# Side-chain changes in a nanobody against an Actinomadura OmpR/PhoB-type protein

The starting design is a 118-residue nanobody that cannot be placed reliably on its target, an OmpR/PhoB-type domain-containing protein from Actinomadura.

Target sequence, possibly one domain of the protein: MHDPPVGAHLMISFAYLGPLEIQVHGRAERIPGRKQRQLLATLLIRNGQIVSIGEISEELWPEEPPKGAENAIQAHVSRLRRMLYDRSGSHFPLLTRDPGYQLDVPPDRVDAARFQELCNQARQRRGEGASPVLALYREALGLWRGPALQDVPCGPIRDAEAARLNRMKTLVATRVIEINLDEGYRPEEIIPVLEELISRNPLHERLYGQLMVALDRAGHPKEALEIYQELRREWRTNSAFRHRRHSSGGCIRFWGERMTNERRTD

Starting nanobody: EVKLVESGGGLVQPGGSLRLSCAASGFAIGLYSMGWYRQTPGKQRDLVADIRYSGSINYGDSVKGRFTISRDNTKNTVYLQMNSLKPEDTAVYYCAAATLTSNQFSYWGQGTQVTVSS

The two are predicted to dock like this:
């Protein structure tokens, strides 16, 4: 085992693009208690902000807080502080800040914040060619170790953040596919990726649009038409899909124009 | 159809070397994370090495420094160079793939036997 990198003696990193982990001197450590994971995740999601005792209570006990919830939270904070001190060898900034608590961690020490920054940089470089953008997205996806906050019990704050992060991950995937389709990648090699993404995101209109383009370019326009017809059928019978469709009119217009042309040749 | 076909296994003496190959068809490995796992009878599959879509490479502790994973996207092939082989490395070696957003390997080859004995 090699020595840790220079400067690692005070370096703690946090990762929740997957199971929640603390990374100390390059070694990942799990947090054993469920309430400890919930508390740490809440503070990390709200990094740099005061999270009130009421908000923490609602997160740890979404149905109903126990009698003495505030005392239970204080105990969990005390244990979390000790755990962080033991790992860092020094005081870590988990602060008591009326009406709650605040964790203040540099963003480059939190994988979700690094992921967002890489995605922002990729968006800023959209006109600079495919290679730099793909490199940034590859690095962003490389931060993921599993579903966001996988081992953190459900709660309003945790659920909203996990959903947001998972949507961002899917957006990155659609952009990678879009770039590869535009850059002459063989479309038949992309189809299995799209089919797997769709199986996990069955209401995601852009993924279906990309699959239709890939199938058409691969010489399978009948299969592309079948997908369009299936989406129209589900659209008429699924109100959730209809609501999402309202905000993505470009995708619908593309499918409609293609279907009209094919019908005329029938 | 997604397929992974391993080759290069066999019998080798301790201290010897083998190079495993995994030929992929039906998809482009450049859009996937690729890995090698091994399994001895009665045990779960253990990670040997993977090369993630990001380019990151991970090794199991017992093979670090002795094994090298690599890929050749133009040949759609992933390799495992195994040096300084030990009897403990005897196992069936499996190639695996996961899409660019998946952290769980969902495509698996049939496996190739590696046996290290004198």
């Amino acid at each position: 085992m090699h020595d840790p990198p220079v400067g690692a003696h005070l370096m703690i990193s946090f990762a929740y693009l997957g199971p929640l982990e603390i990374q100390v001197h390059g070694r990942a450590e799990r947090i054993p208690g469920r309430k400890q994971r919930q508390l740490l995740a809440t503070l990390l999601i709200r990094n740099g902000q005061i999270v009130s005792i009421g908000e923490i209570s609602e997160e740890l006990w979404p149905e109903e807080p126990p009698k003495g919830a505030e005392n239970a939270i204080q105990a969990h904070v005390s244990r979390l502080r000790r755990m962080l001190y033991d790992r860092s060898g020094s005081h870590f900034p988990l602060l008591t800040r009326d009406p709650g608590y605040q964790l203040d961690v540099p963003p480059d020490r939190v994988d979700a914040a690094r992921f967002q920054e890489l995605c922002n940089q990729a968006r800023q470089r959209r006109g600079e060619g495919a290679s730099p953008v793909l490199a940034l997205y590859r690095e962003a996806l490389g931060l993921w170790r599993g579903p966001a906050l996988q081992d953190v019990p459900c709660g309003p704050i945790r659920d909203a953040e996990a959903a947001r992060l998972n949507r961002m991950k899917t957006l990155v995937a659609t952009r990678v596919i879009e770039i590869n389709l535009d850059e002459g990648y063989r479309p038949e090699e992309i189809i299995p990726v799209l089919e797997e993404l769709i199986s996990r995101n069955p209401l995601h209109e852009r993924l279906y649009g990309q699959l239709m383009v890939a199938l058409d370019r691969a010489g399978h326009p009948k299969e592309a038409l079948e997908i369009y017809q299936e989406l129209r059928r589900e659209w008429r019978t699924n109100s959730a899909f209809r609501h999402r469709r309202h905000s993505s009119g470009g995708c619908i217009r593309f499918w409609g124009e293609r279907m009209t042309n094919e019908r005329r040749t029938d | 159809e997604v397929k992974l076909v391993e080759s290069g296994g066999g019998l080798v003496q301790p201290g010897g070397s083998l190079r495993l190959s995994c030929a992929a068809s039906g998809f482009a490995i450049g859009l996937y994370s690729m890995g090698w796992y091994r399994q001895t009878p009665g045990k779960q599959r253990d990670l040997v090495a993977d090369i993630r879509y990001s380019g990151s490479i991970n090794y199991g502790d017992s093979v670090k420094g002795r094994f090298t994973i690599s890929r050749d996207n133009t040949k759609n092939t992933v390799y495992l160079q195994m040096n300084s082989l030990k009897p403990e490395d005897t196992a069936v070696y499996y190639c695996a793939a996961a899409t660019l957003t998946s952290n769980q390997f969902s495509y698996w080859g049939q496996g190739t036997q590696v046996t290290v004995s004198s």

All structures and rankings here come from computation, and none from measured binding. Numbering runs sequentially along each chain and follows no antibody scheme. Target residues are always identified as such, and all others belong to the nanobody. Each round mutates the working design, the best so far, and is compared with it.

1. I57T in CDR2 and T99N in CDR3 together rank lower than the start. Neither design has a dependable pose, so contacts cannot explain the difference.

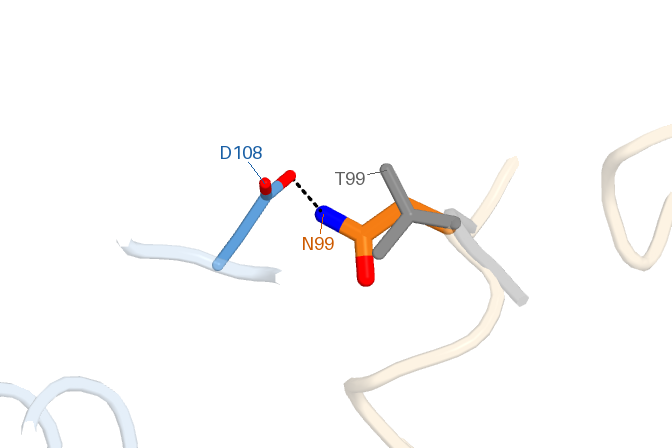
T99N near target D108, with the old binder overlaid on the new pose; close-ups show old side chains gray, new ones orange and target residues blue. Dashes in these pictures mark polar contacts in a single prediction; only those that persist from model to model count as bonds in the text.

2. F27R ranks worse. It replaces an aromatic ring in CDR1 with a flexible, positively charged side chain, but the placement remains too uncertain to suggest a cause.

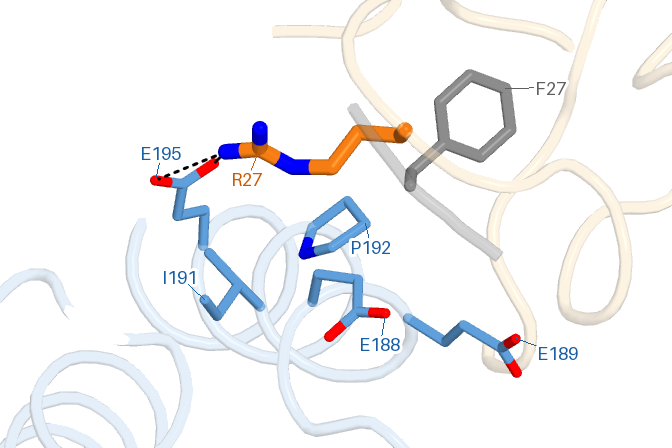
F27R with target E188, E189, P192 and E195.

3. Combining G30S in CDR1 with T99Y and S102A in CDR3 lowers the ranking. Again there is no reliable interface to interpret, and the start remains the working design.

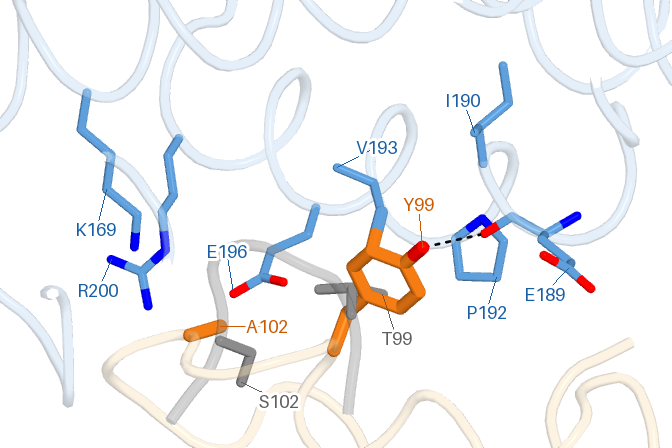
T99Y and S102A with target K169, V193, E196 and R200.

4. S54W, in CDR2, ranks higher and is carried forward. The nanobody now has a defined pose, with W54 lying against target R138, L141 and G142. The broad indole ring plausibly suits this stretch of helix, where glycine leaves room beside the nonpolar parts of leucine and arginine.

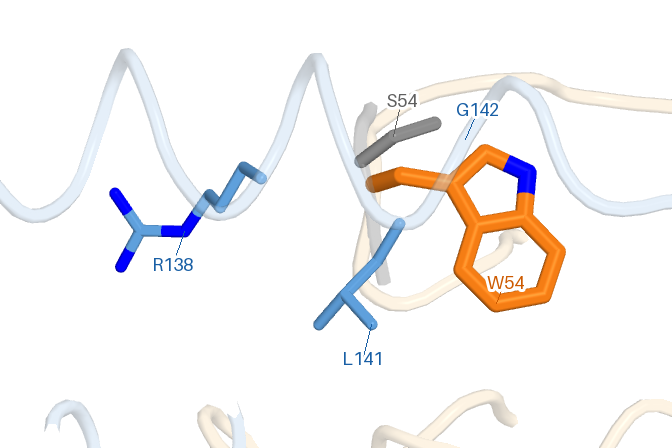
S54W with target R138, L141 and G142.

5. With G26D and Y32N in CDR1, the design ranks far worse. G26 grazes target E188 and P192, while Y32 rests on target V193 and hydrogen-bonds to its backbone. The variant has no clear pose. An acid beside a glutamate or the loss of the ring could be responsible.

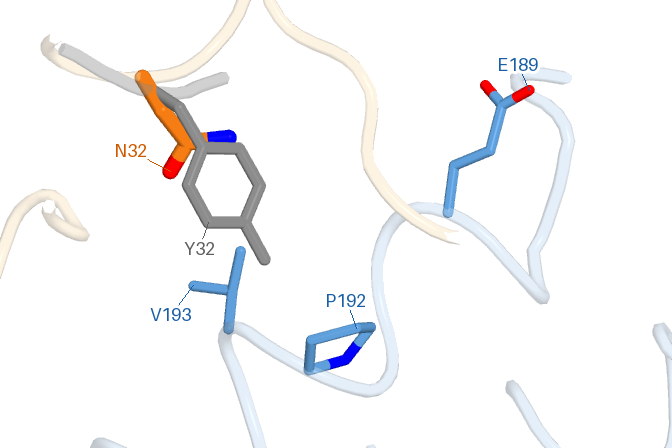
Y32N overlaid on the earlier pose, with target E189, P192 and V193.

6. A28D is expected to make a much weaker binder. A28 in CDR1 fits against target Y185 and E189, and the aspartate variant cannot be placed reliably. Its larger, negative side chain probably crowds this spot or repels the glutamate.

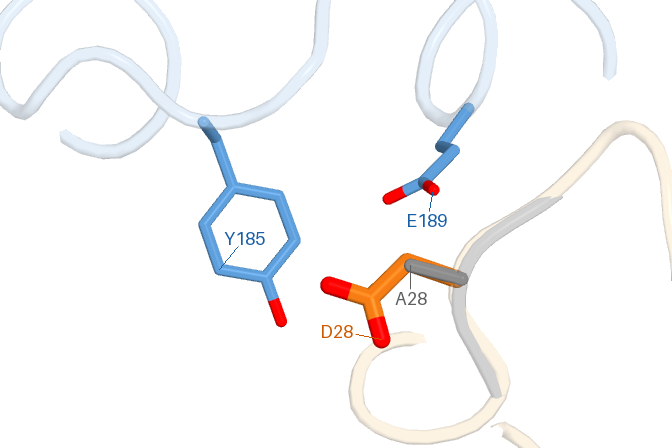
A28D overlaid on the earlier pose, with target Y185 and E189.

7. W54S, T99S and N103H together rank better and give the next working design. The restored S54 only brushes target R138 and G142. In CDR3, S99 hydrogen-bonds to target E196, where threonine simply packed. H103 settles against the target loop of W144, R145 and G146, which asparagine only skimmed, and S102 gains a hydrogen bond to target R200. These gains may outweigh the lost tryptophan packing, but no single mutation can take the credit.

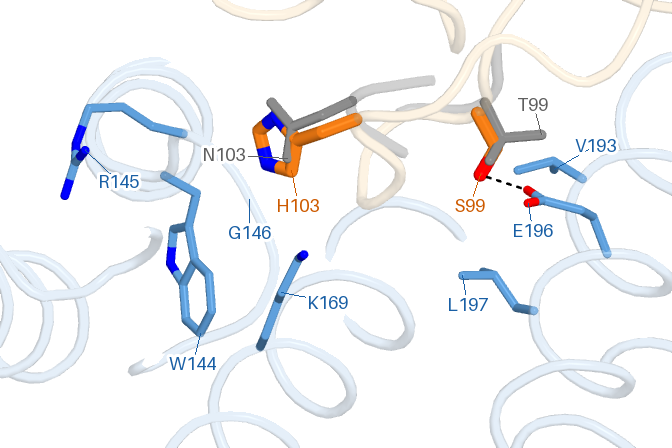
N103H and T99S with target W144, R145, G146 and E196.

8. S54N ranks far lower. Asparagine makes fuller contact than serine with target R138 and G142. Elsewhere, L31 gains packing against target V193, while Y32 loses its hydrogen bond to that residue's backbone. These modest shifts do not explain so large a drop.

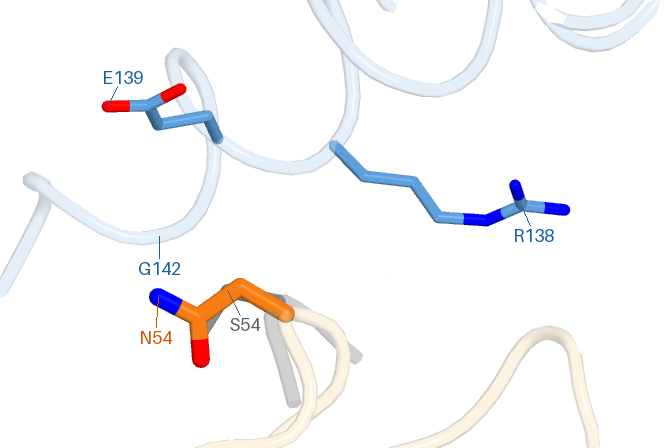
S54N with target R138, E139 and G142.

9. S99L with Q104E is expected to give a stronger binder, and both are kept. L99 trades serine's hydrogen bond for packing against target V193, E196 and L197. L100 now meets target L141 and V176, and L31 meets target V193. The hydrogen bonds from Y32 and S102 disappear, as does the contact of T101 with target L197. Added nonpolar burial is a plausible cause, since neither residue at 104 touches the target steadily, but this round cannot separate the mutations.

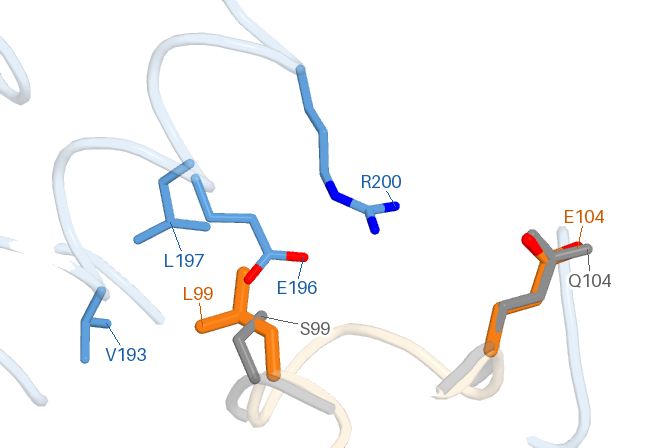
S99L and Q104E with target V193, E196, L197 and R200.

10. The pair S54D and S102Q ranks much worse. Both serines make only glancing contacts, S54 with target R138 and G142 and S102 with target R200, yet the pose becomes uncertain without them. Light contact need not mean that a position accepts more bulk or charge.

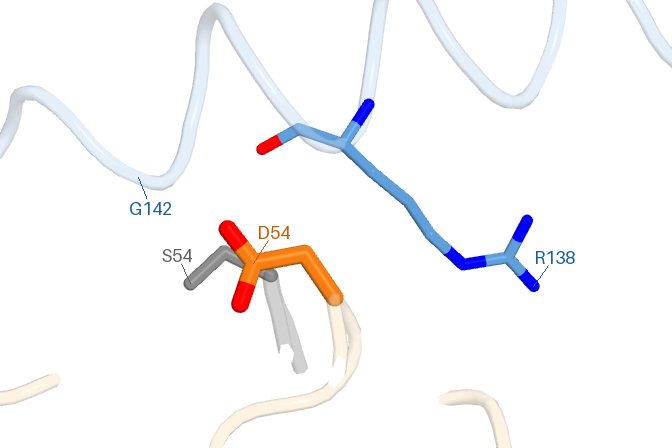
S54D overlaid on the earlier pose, with target R138 and G142.

11. L31V, L100Y and S102I send the ranking far lower. In the working design, L31 lies against target Y185 and V193, L100 lies against target L141 and V176, and S102 skims target R200. The variant has no dependable placement. Valine may reach too little or tyrosine too far, though the isoleucine could also contribute.

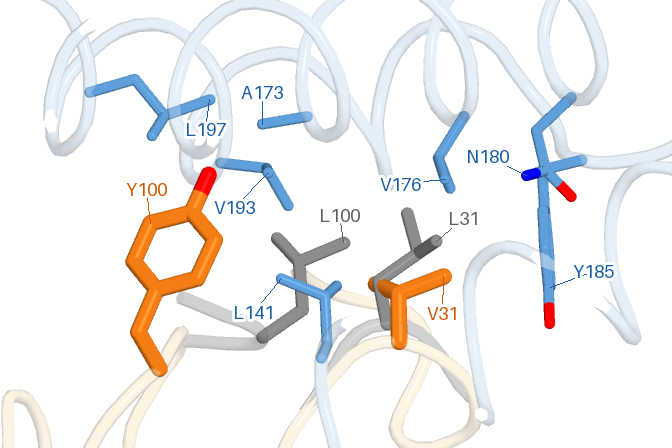
L100Y and L31V overlaid on the earlier pose, with target L141, V176, Y185 and V193.

12. L99S ranks lower. Serine still touches target E196 but loses target V193 and L197, and L100 parts from target L141. The Y32 hydrogen bond and the T101 contact with target L197 return without making up the difference. Because E104 stays, this round isolates leucine's advantage over serine, which probably comes from covering nonpolar helix surface.

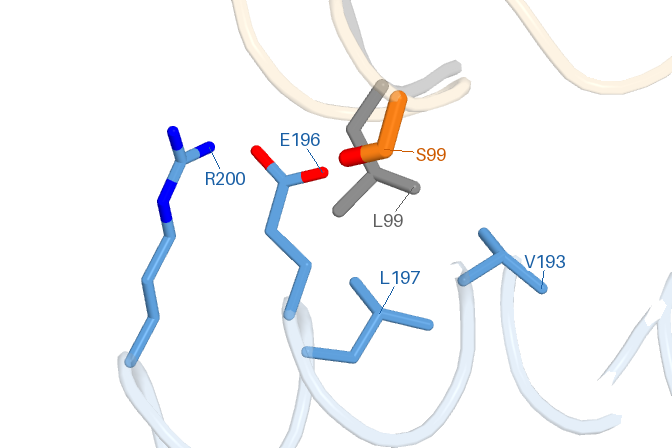
L99S with target V193, E196, L197 and R200.

13. A variant carrying L99Y and T101M ranks far worse. It alters both the leucine on target V193, E196 and L197 and the threonine that meets target K169 through packing and a backbone hydrogen bond. No reliable pose remains. Either larger side chain might keep CDR3 from seating.

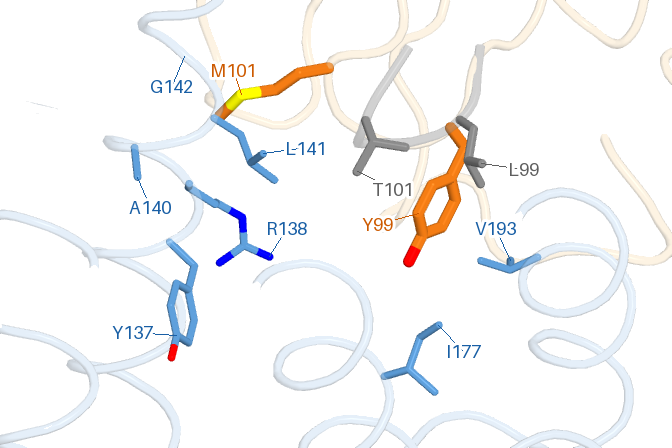
L99Y and T101M overlaid on the earlier pose, with target R138, L141, I177 and V193.

14. H103F is expected to be a weaker binder. Phenylalanine covers the same target loop, W144 to G146, but cannot make histidine's hydrogen bond to the backbone of target W144. L100 also loses its packing, although S102 and S106 gain hydrogen bonds to target R200. A ring without a polar group seems less suited to this loop.

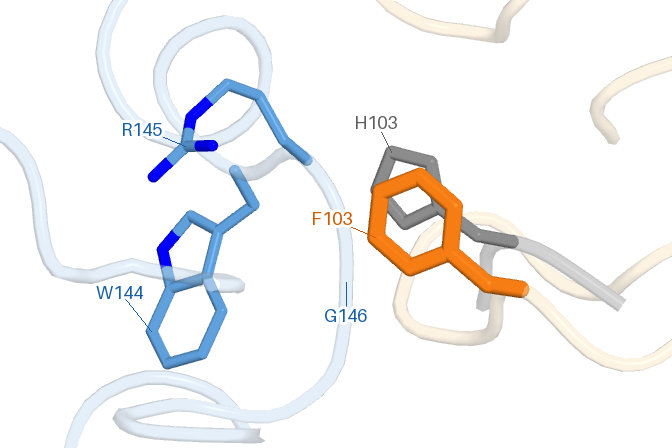
H103F with target W144, R145 and G146.

15. L100V alone ranks much lower. Leucine spans target L141 and V176, whereas the valine variant has no settled pose. Both side chains are hydrophobic, so shape is the likely issue: valine is shorter and branches closer to the backbone.

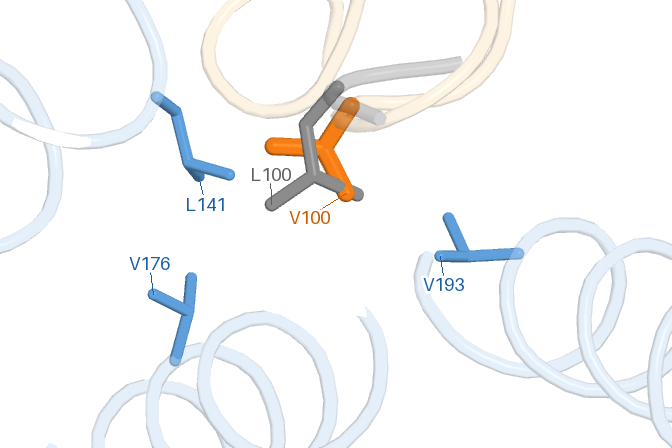
L100V with target L141, V176 and V193.

16. Together, A28Y, Y32N and S54A rank far worse. A28 sits against target Y185 and E189, Y32 rests on target V193, and S54 lightly touches target R138 and G142. The variant cannot be placed with confidence. Y32N also appears in round 5, which casts suspicion on it, but it has companions both times.

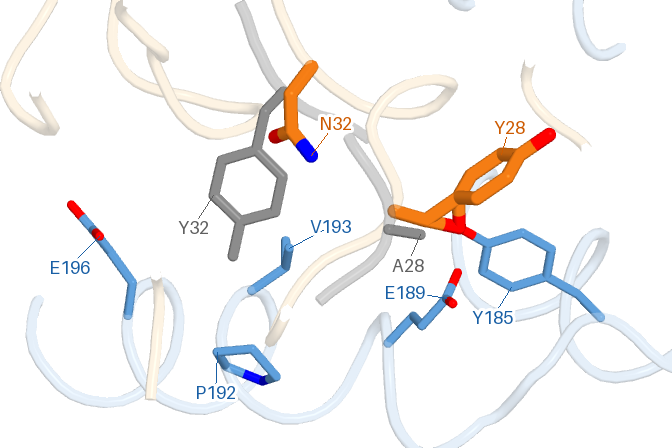
A28Y and Y32N with target Y185, E189, P192 and V193.

17. H103N ranks about the same, and the working design keeps histidine. Asparagine hydrogen-bonds to the backbone of target W144 and G146 and lies against target R145 and G146. Y32 gains a hydrogen bond to target E196 and Y107 packs there, while V2 leaves target P192. Set beside round 14, this suggests that hydrogen bonding matters more than a ring at 103.

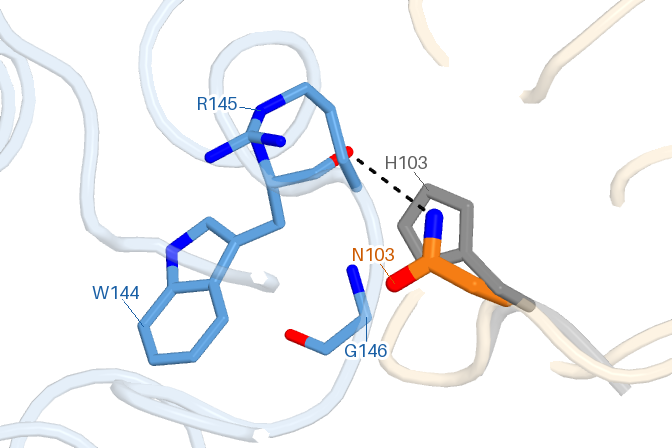
H103N with target W144, R145 and G146.

The best design overall is the one from round 9. It differs from the start by T99L, N103H and Q104E and ranks far higher, with moderate confidence in its predicted interface.

Final nanobody: EVKLVESGGGLVQPGGSLRLSCAASGFAIGLYSMGWYRQTPGKQRDLVADIRYSGSINYGDSVKGRFTISRDNTKNTVYLQMNSLKPEDTAVYYCAAALLTSHEFSYWGQGTQVTVSS

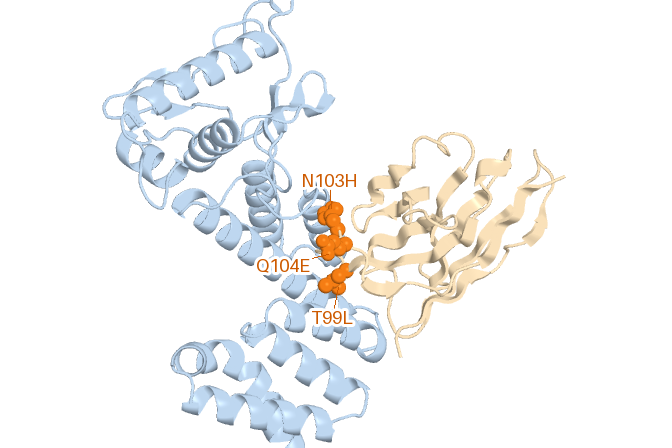
The final complex, with the target pale blue, the nanobody pale orange and the side chains that differ from the start as orange spheres.

The predictions favor a binder whose CDR3 covers the nonpolar parts of the target's helices. Leucine suits position 99, against target V193, E196 and L197, and position 100, against target L141 and V176. Polar contacts flank this pair: T101 meets target K169, S106 hydrogen-bonds to target E196, and position 103 does best with a side chain that can hydrogen-bond to the backbone of target W144, either histidine or asparagine.

CDR1 extends the modelled interface, with a small, uncharged A28 beside target Y185 and E189, and with L31 and Y32 on target V193. F27 and framework V2 cover target P192, while Y53 in CDR2 lies on target R138 and L141. Position 54 follows no simple rule: tryptophan improves the start, serine serves in the best design, and asparagine ranks far below serine.

The predictions disfavor arginine at 27, aspartate at 28, shortening the leucines to serine at 99 or valine at 100, and phenylalanine at 103. Tyrosine at 99 or 100 and asparagine at 32 also look unfavorable, though that evidence comes only from combined mutations.